The target is the competence protein ComFB from an Acidobacteriota bacterium.

Target sequence: MSDASTDRVPDGNAQTSPAAQGEMRRVLGHSLDRIRNAVEVLACRMLEQKLEKCPEIDKSRESIEDMYCLALNRVPSLYYHSTTSFAMRLEEQGPPSDILEALDKAIDYAILKVGQNPPSRYRD

Starting antibody Fv, numbered sequentially along each chain: VH: DVQLVESGGGLVQPGGSRKLSCAASGFTFSDYDMHWVRQAPEMGLEWVAYIDDRGSDSYYGDTVKGRFTISRDNPKNTLFLQMTSLRSEDTAMYYCAREEEFDDEPGMILKYWGQGTSVTVSS VL: NIMLTQSPSSLAVSAGERVTMSCKSTQSVFSSLFNKNLLAWYQQKPGQSPKLLIYWASNRDSGVPDRFTGSGSGTDFTLTINSVQPEDLAVYYCHQAAKGMTFGGGTKLEIK

Structure prediction before any mutation:
Amino acid sequence: MSDASTDRVPDGNAQTSPAAQGEMRRVLGHSLDRIRNAVEVLACRMLEQKLEKCPEIDKSRESIEDMYCLALNRVPSLYYHSTTSFAMRLEEQGPPSDILEALDKAIDYAILKVGQNPPSRYRD
Amino acid sequence: DVQLVESGGGLVQPGGSRKLSCAASGFTFSDYDMHWVRQAPEMGLEWVAYIDDRGSDSYYGDTVKGRFTISRDNPKNTLFLQMTSLRSEDTAMYYCAREEEFDDEPGMILKYWGQGTSVTVSS
Amino acid sequence: NIMLTQSPSSLAVSAGERVTMSCKSTQSVFSSLFNKNLLAWYQQKPGQSPKLLIYWASNRDSGVPDRFTGSGSGTDFTLTINSVQPEDLAVYYCHQAAKGMTFGGGTKLEIK
């Protein structure tokens, strides 16, 4: 029955919105919202670069969302807890080559699969 | 009340060593990444070193790489800078600073600074 | 690393005047990881530690008077003080964190 709300008075965080609260990840009162998957950012860059070279592919919001999700579901995650430490490591070493290779293949696959069956086609 | 208090400065001979401390209070020290920044007399600011919240990763400015070591003792709320092979150009006020987040987005921004501790390297 | 060049190196103005100072970088300071221009402005009054004024190029930190305005993107950034006050006597530094961490050389503001 214990909702730990009495122990977790917000420390003046006025920036919380209902949409932002949908990402509340907590374990034993510890926020995990700082933890991010670097593949999500790398995928955005690579997907955009590849789509710029494909003028015939549907680029609606729905198609891009489907490509992004499909690619992410096929690539191992690369989690980090300190954005600054991760950014400095990327600057020194670059992204891991095995992650880049997997992502390259996953995005090519996603563009092909969604391009054959775009979601806008099925709504009508 | 976020407070950062540096200590351990003073006069040292070239080639010598010195360990600076930064005592943190008024916040959960282990939740924050930390930095050292220095300022030579009558000069601008120079970033020196960074350490993440766990003390597992650290990075250094090119002028101090290989000679300085940043570390932290989270149970004691203390940040350290071990300096070795000191040179006259290391003469500066040394500040510790807390990295800040805004709108739950990390930004590598230094909002809280200590008052500094002075290191003079002179023969 | 990205180098920052601030200009002018110093200037003196009367209270109430408008001041503009420049920070130029050798490369873009936009970070796709943070989706921000990672450029900040700091004020350092005589005998004091630096104080954050502006983050992400144009966002004022809480408590910073609205006479301070940051603008610019990419490689060219400006700090403007719109009616300088006597307490604004300080050195102003820009700082980037997009590739390494570097400060500009500073702009010293004096009040006549």
């Amino acid at each position: 029955m214990s909702d730990a709300s009495t122990d977790r008075v917000p420390d003046g965080n006025a920036q919380t919105s209902p949409a932002a609260q949908g990402e509340m990840r907590r374990v034993l009162g510890h926020s995990l919202d700082r933890i991010r998957n670097a593949v999500e950012v790398l995928a955005c860059r690579m997907l955009e670069q590849k789509l710029e070279k494909c003028p015939e592919i549907d680029k609606s919001r729905e198609s891009i969302e489907d490509m992004y999700c499909l690619a992410l579901n096929r690539v191992p995650s690369l989690y980090y807890h300190s954005t600054t430490s991760f950014a400095m490591r990327l600057e020194e070493q670059g992204p891991p080559s095995d992650i880049l290779e997997a992502l390259d293949k996953a995005i090519d696959y996603a563009i092909l699969k969604v391009g054959q069956n775009p979601p806008s086609r099925y709504r009508d | 009340d976020v407070q950062l208090v540096e200590s351990g400065g003073g006069l040292v001979q070239p080639g010598g060593s010195r360990k600076l401390s930064c005592a943190a209070s008024g916040f959960t020290f282990s939740d924050y990444d930390m930095h050292w920044v220095r300022q030579a007399p009558e000069m601008g600011l120079e970033w020196v070193a960074y350490i993440d919240d766990r003390g597992s990763d650290s990075y250094y400015g090119d002028t101090v790489k290989g000679r300085f070591t940043i570390s932290r003792d989270n149970p004691k709320n203390t940040l350290f800078l071990q300096m070795t092979s000191l040179r006259s150009e290391d003469t500066a006020m040394y500040y510790c600073a807390r990295e800040e987040e805004f709108d739950d987005e990390p930004g590598m921004i230094l909002k809280y600074w200590g008052q500094g501790t002075s290191v003079t390297v002179s023969s | 690393n990205i180098m920052l060049t601030q200009s002018p190196s110093s200037l003196a103005v009367s209270a109430g005047e408008r001041v503009t100072m420049s920070c130029k970088s050798t490369q873009s300071v936009f970070s796709s990881l943070f989706n921000k221009n990672l450029l900040a402005w700091y004020q350092q009054k005589p005998g004091q530690s630096p104080k954050l004024l502006i983050y992400w190029a144009s966002n004022r930190d809480s408590g910073v008077p609205d006479r301070f305005t940051g603008s610019g993107s990419g490689t060219d950034f400006t700090l403007t003080i719109n009616s300088v006050q006597p307490e604004d006597l300080a050195v102003y530094y820009c700082h980037q964190a997009a590739k390494g961490m570097t400060f500009g050389g500073g702009t010293k503001l004096e009040i006549k």

All structures and outcomes here come from comparing computed models, and none has been measured.

Q: What does heavy Y59K/P106N do to the starting design, the first parent?

A: The variant underperforms in silico and is dropped. Heavy Lys59 keeps the tyrosine's contact with target Met88 and forms a salt bridge to target Glu92, but heavy Trp47 loses Met88. Heavy Asn106 gives up the proline's contact with target Thr83, which heavy Phe102 takes over. The new charge pair apparently does not cover the losses.

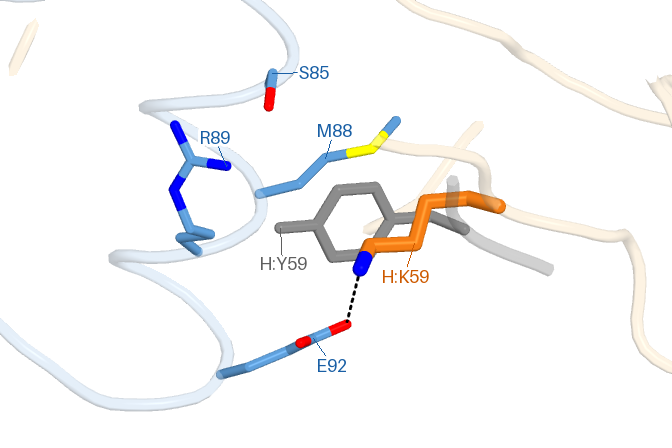
Heavy Y59K near target Met88 and Glu92, with the old side chain gray, the new one orange and target residues blue. Only one of the repeated predictions is pictured each time, with dashes for its possible hydrogen bonds; the text follows the consensus of the predictions, so the two can differ.

Q: How does heavy D53Y with light M101F fare?

A: The pair is predicted to strengthen binding and becomes the parent. Heavy Tyr53 trades a salt bridge to target Arg34 for packing against Arg34 and His81, keeping the hydrogen bond to His81. Light Phe101 retains target Met88 and also reaches Thr84 as the binder shifts. Broad aromatic rings may cover this surface better, though neither mutation is tested alone.

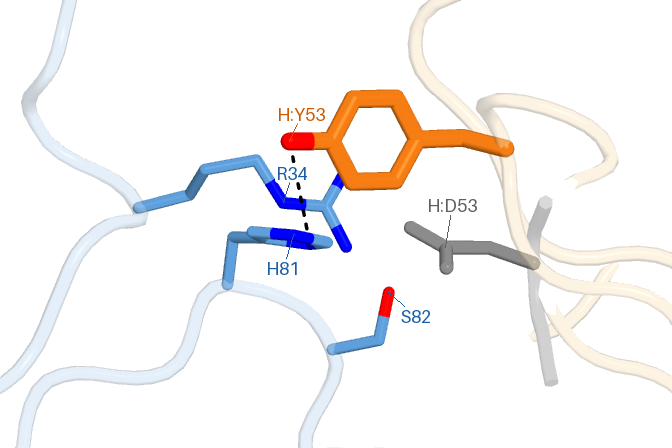
Heavy D53Y beside target Arg34, His81 and Ser82.

Q: What follows from heavy Y50Q/Y59R/D104F with light F34M?

A: Predicted binding weakens sharply, and the parent stays. The mutations remove rings that rest on the target's helix: heavy Tyr50 on Thr84 and Ser85, heavy Tyr59 on Met88, and light Phe34 on Thr83 and Ala87. That loss is a plausible cause, but the variant cannot be placed reliably, so its contacts are unknown.

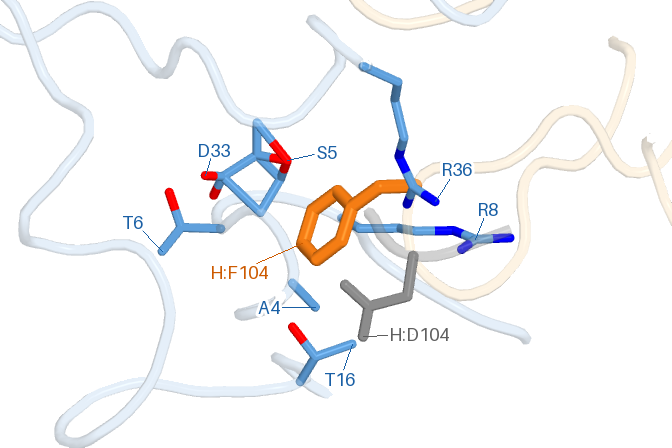
Heavy D104F with target Arg8, Asp33 and Arg36.

Q: What about heavy D33E/R54G with light L33A?

A: This variant underperforms in silico and is set aside. Heavy Glu33 keeps the aspartate's charge yet loses its salt bridge to target Arg34 and hydrogen bond to Ser82. Heavy Gly54 lets go of target His81. In the shifted complex, light Ala33 keeps target Phe86 and touches Val41 instead of Leu42.

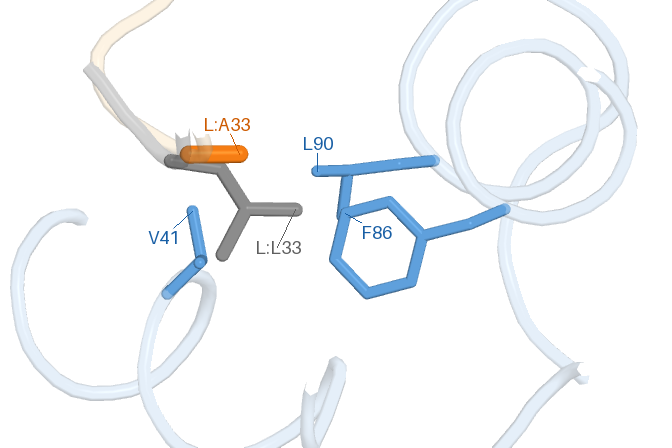
Light L33A near target Val41, Phe86 and Leu90, with the old binder overlaid on the new pose.

Q: How does heavy D52R/E101V compare with the parent?

A: It underperforms by a wide margin in silico and is discarded. Heavy Val101 cannot keep the glutamate's salt bridge to target Arg34, and heavy Arg52, like the aspartate before it, only grazes the target. The binder moves, and heavy Arg54 loses target His81. Removing acids near an arginine-bearing surface may contribute.

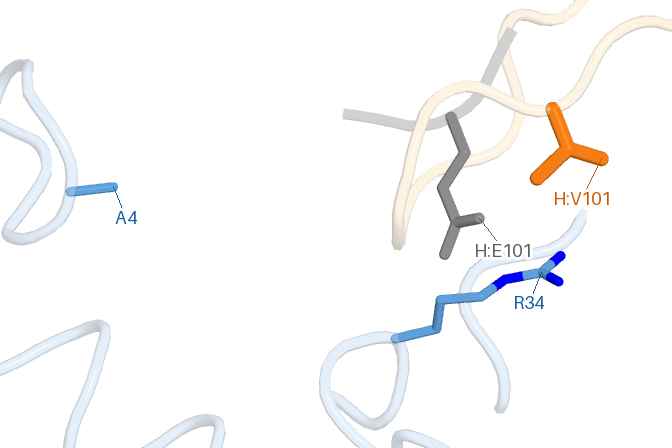
Heavy E101V with target Ala4 and Arg34.

Q: What is the effect of heavy D57T/M108Q with light S32Q/K99N?

A: Predicted binding is about unchanged, so the parent is kept. Heavy Thr57 loses the aspartate's salt bridge to target Arg89 and hydrogen bond to Ser85. Meanwhile heavy Gln108 adds contact with target Thr84, light Gln32 gains a backbone hydrogen bond to target Arg45, and light Asn99 stays against target Glu91. Gains and losses may cancel.

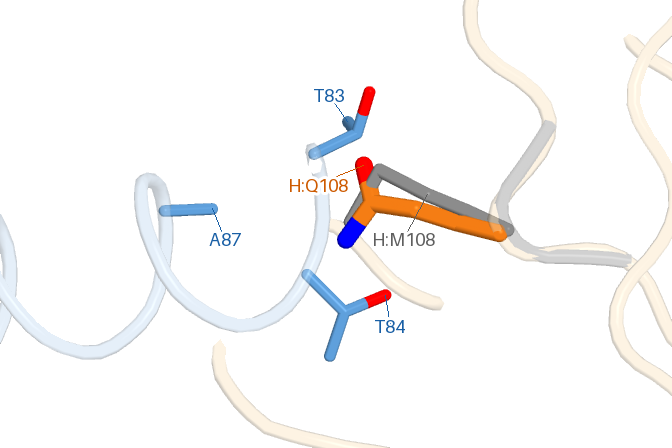
Heavy M108Q near target Thr83, Thr84 and Ala87, with the old binder overlaid on the new pose.

Q: What about heavy G26P with light L33F/Y55R?

A: This variant outperforms in silico, and all its mutations carry forward. Where light Leu33 meets target Leu42 and Phe86, the phenylalanine also reaches Ala38, Val41 and Leu90, with a backbone hydrogen bond to Arg45. Heavy Pro26 and light Arg55 make no lasting contact. Filling this hydrophobic patch is the likeliest explanation, although the binder also shifts and no mutation is isolated.

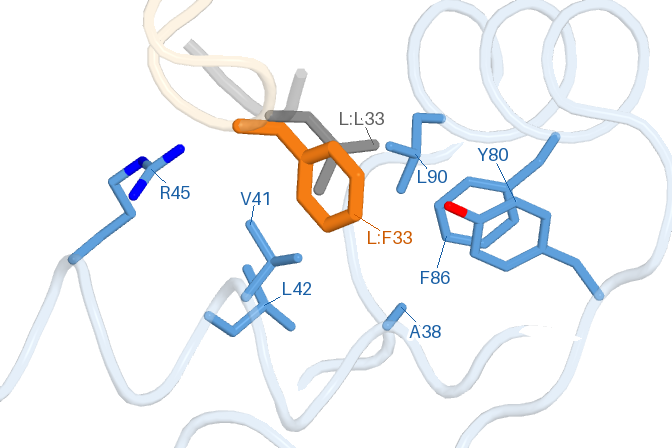
Light L33F among target Ala38, Val41, Leu42, Phe86 and Leu90.

Q: What does heavy Y50D/R54Q do?

A: It is predicted to weaken binding greatly and is dropped. In the parent, heavy Tyr50 lies against target Thr84 and Ser85, while heavy Arg54 hydrogen-bonds to target His81. No trustworthy complex emerges for the variant. Putting a charge where a ring was packed may be costly.

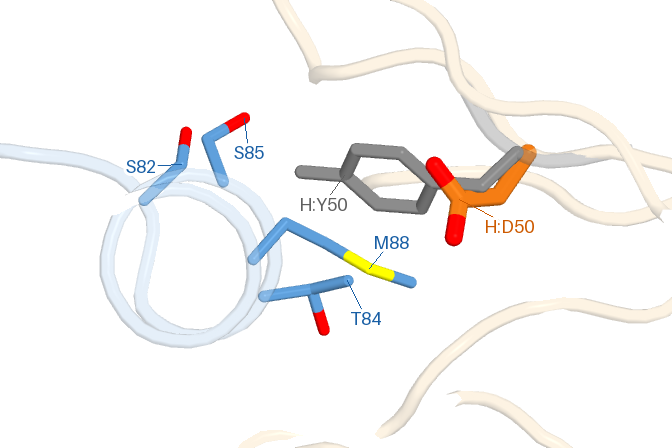
Heavy Y50D near target Thr84 and Ser85, with the variant overlaid on the parent's pose.

Q: How does heavy E101D/F102I fare?

A: It comes out level in silico, and the parent remains. The shorter heavy Asp101 preserves the parent's salt bridge to target Arg36 but not the hydrogen bond to Thr83. Heavy Phe102 only brushes target Arg36, so the isoleucine's lack of contact seems to cost little.

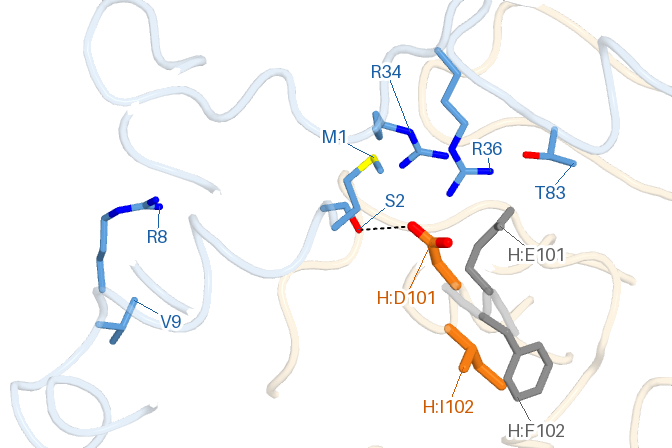
Heavy E101D/F102I with target Arg34, Arg36 and Thr83.

Q: What happens with heavy Y50S and light G100A?

A: Much weaker binding is predicted, and neither mutation is kept. Heavy Ser50 loses the tyrosine's packing against target Thr84 and Ser85, and in the shifted complex heavy Glu101 loses target Arg36 and Thr83. Light Ala100 gains a backbone hydrogen bond to target Glu91, which appears to be poor compensation.

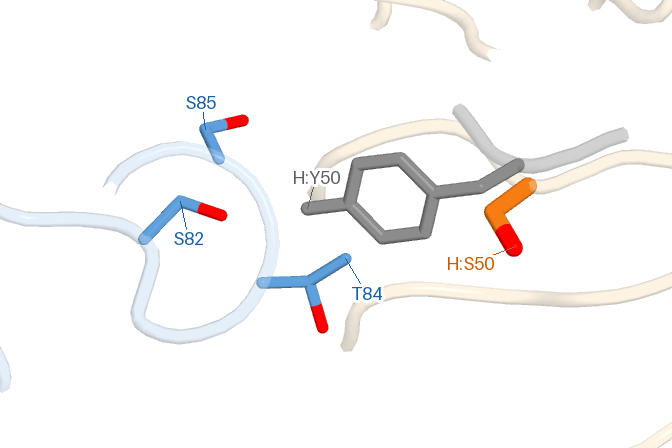
Heavy Y50S beside target Ser82, Thr84 and Ser85.

Q: What comes of heavy D33W/Y53L/E100G with light K99R?

A: The variant underperforms severely in silico and is discarded. It removes heavy Asp33, which pairs with target Arg34, and the heavy Tyr53 ring that lies against Arg34 and target His81. Its placement is too uncertain to show new contacts or to single out a cause.

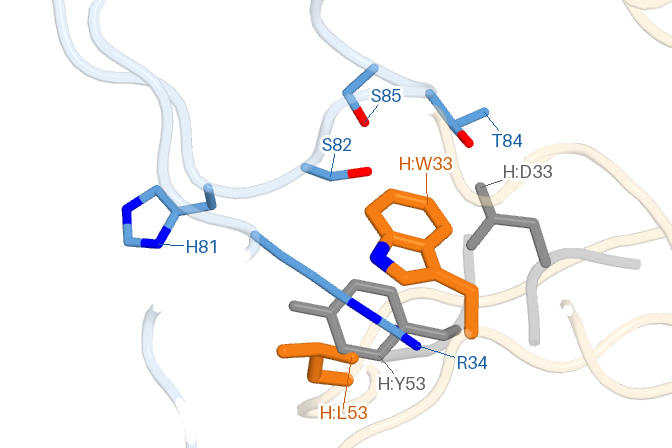
Heavy D33W/Y53L with target Arg34, His81 and Ser82.

Q: How does heavy Y53N/R54Y/E100N/E101Y compare?

A: These mutations are predicted to weaken binding and are left behind. Heavy Asn53 only skims target Arg34 and His81, and heavy Tyr54 touches His81 without the arginine's hydrogen bond. Heavy Tyr101 engages Arg34 but gives up target Arg36 and Thr83, while heavy Asn100 hardly reaches the target.

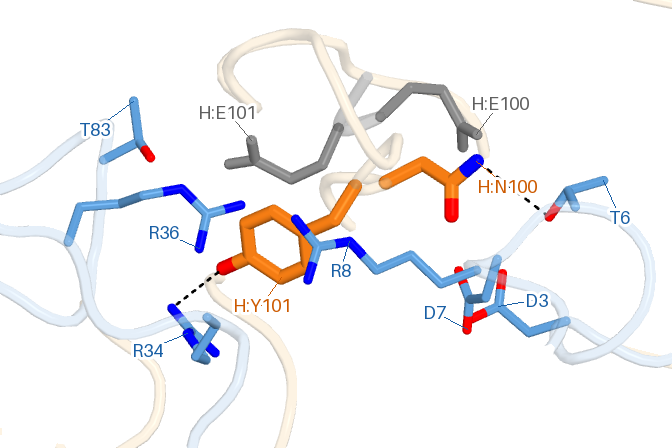
Heavy E100N/E101Y with target Thr6, Asp7, Arg34 and Arg36.

Q: What is the effect of heavy T28S/D57E with light S32T/G100K?

A: The variant roughly matches the parent in silico and is not adopted. Heavy Glu57 preserves the bonds to target Ser85 and Arg89, and light Thr32 keeps the backbone hydrogen bond to target Arg45, as conservative swaps often can. Light Lys100 adds packing against target Met88 without evident benefit, and heavy Ser28 makes no stable contact.

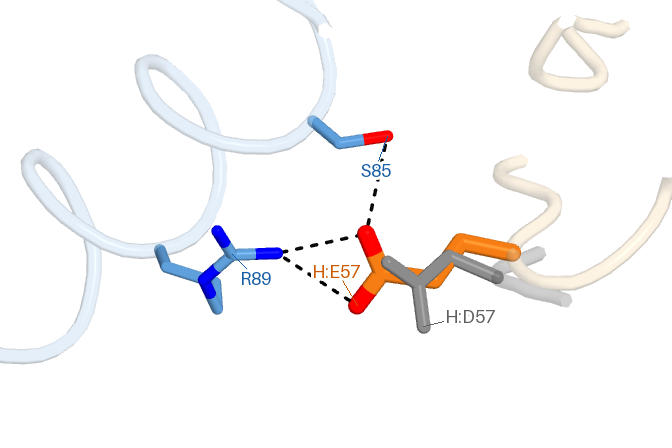
Heavy D57E beside target Ser85 and Arg89.

Q: What happens with heavy E101D/E105D/P106Y and light S32N?

A: Stronger binding is predicted, making this the new parent. Light Asn32 keeps the serine's backbone hydrogen bond to target Arg45 and also lies against that residue. None of the new heavy residues holds the target, and heavy Asp33 loses target Arg34. However, heavy Phe102 now meets Arg34 and makes a backbone hydrogen bond to target Thr83, while heavy Asp104 bonds to target Tyr80. The gain may partly reflect a repositioned loop.

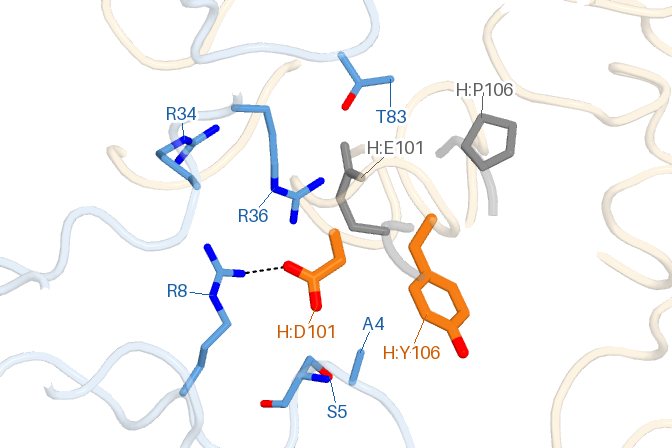
Heavy E101D/P106Y with target Arg34, Arg36 and Thr83.

Q: What does heavy Y59N with light F33I do?

A: It underperforms dramatically in silico, and the parent stands. Light Phe33 spans target Ala38, Val41, Leu42, Tyr80, Phe86 and Leu90, whereas isoleucine retains only Leu90. Heavy Asn59 still touches target Met88. The emptied patch seems the likelier cause, though the binder also shifts and loses the heavy chain's newly gained bonds to target Tyr80 and Thr83.

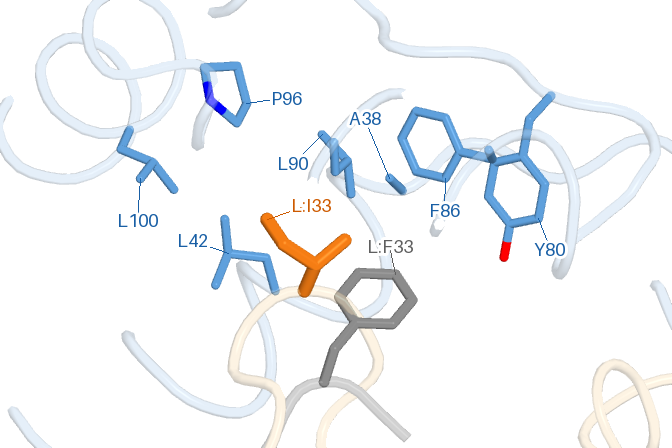
Light F33I among target Ala38, Leu42, Tyr80, Phe86 and Leu90.

Q: How does heavy T28A/D104L fare?

A: The pair is predicted to weaken binding and is dropped. Heavy Asp104 forms a salt bridge to target Arg36 and hydrogen bonds to Tyr80 and Thr83, none of which a leucine side chain can supply. Heavy Thr28 has only glancing contacts to lose, so the missing carboxylate probably matters more.

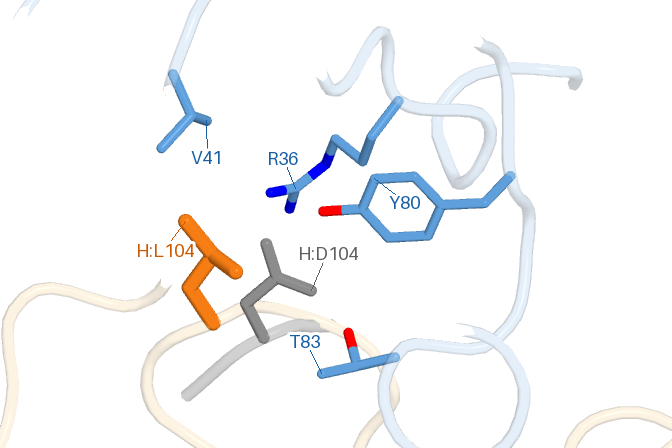
Heavy D104L beside target Arg36, Tyr80 and Thr83.

Q: What about heavy S56D/F102D with light N32F/K99R?

A: This variant underperforms in silico and is not kept. Light Phe32 packs against target Leu42, Arg45 and Met46 but loses the backbone hydrogen bond. Heavy Asp102 abandons target Arg34 and Thr83, and heavy Asp104 loses its hydrogen bonds. Light Arg99 preserves the salt bridge to target Glu91, and heavy Asp56 stays out of contact. The losses seem to outweigh the added packing.

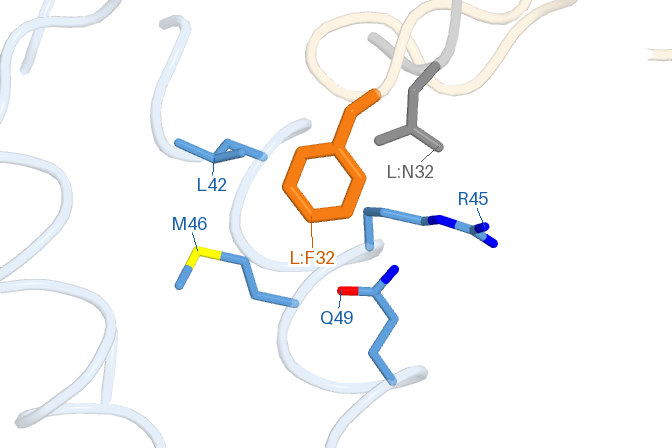
Light N32F beside target Leu42, Arg45 and Met46.

The best design combines heavy G26P/D53Y/E101D/E105D/P106Y with light S32N/L33F/Y55R/M101F, and it far outperforms the start in silico.

Final sequence: VH: DVQLVESGGGLVQPGGSRKLSCAASPFTFSDYDMHWVRQAPEMGLEWVAYIDYRGSDSYYGDTVKGRFTISRDNPKNTLFLQMTSLRSEDTAMYYCAREEDFDDDYGMILKYWGQGTSVTVSS VL: NIMLTQSPSSLAVSAGERVTMSCKSTQSVFSNFFNKNLLAWYQQKPGQSPKLLIRWASNRDSGVPDRFTGSGSGTDFTLTINSVQPEDLAVYYCHQAAKGFTFGGGTKLEIK

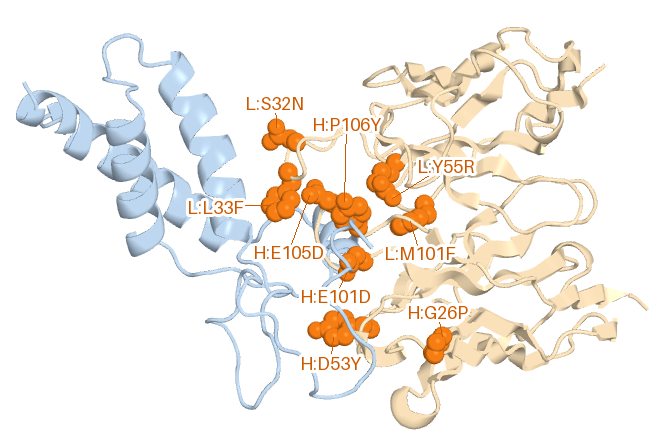
The final complex, with the target pale blue, the binder pale orange and side chains that differ from the start as orange spheres.

The predictions favor aromatic side chains over the target's helical face. Phenylalanine at light 33 fills the hydrophobic patch around target Leu42 and Phe86. Heavy Tyr50, heavy Tyr59, light Phe34 and light Phe101 cover the target from Thr83 to Met88, while heavy Tyr53 and Phe102 rest against target Arg34 in a neighboring loop.

Around these rings, the models favor matched polar partners: an acid at heavy 104 for target Arg36, Tyr80 and Thr83, arginine at heavy 54 for target His81, and a modest polar residue at light 32 beside target Arg45. Heavy 57 is more forgiving, accepting glutamate or threonine.

Because the mutations come in groups, these preferences are inferences. They argue against shrinking heavy Tyr50, replacing heavy Tyr59, putting an aliphatic residue at light 33, or making heavy 104 hydrophobic.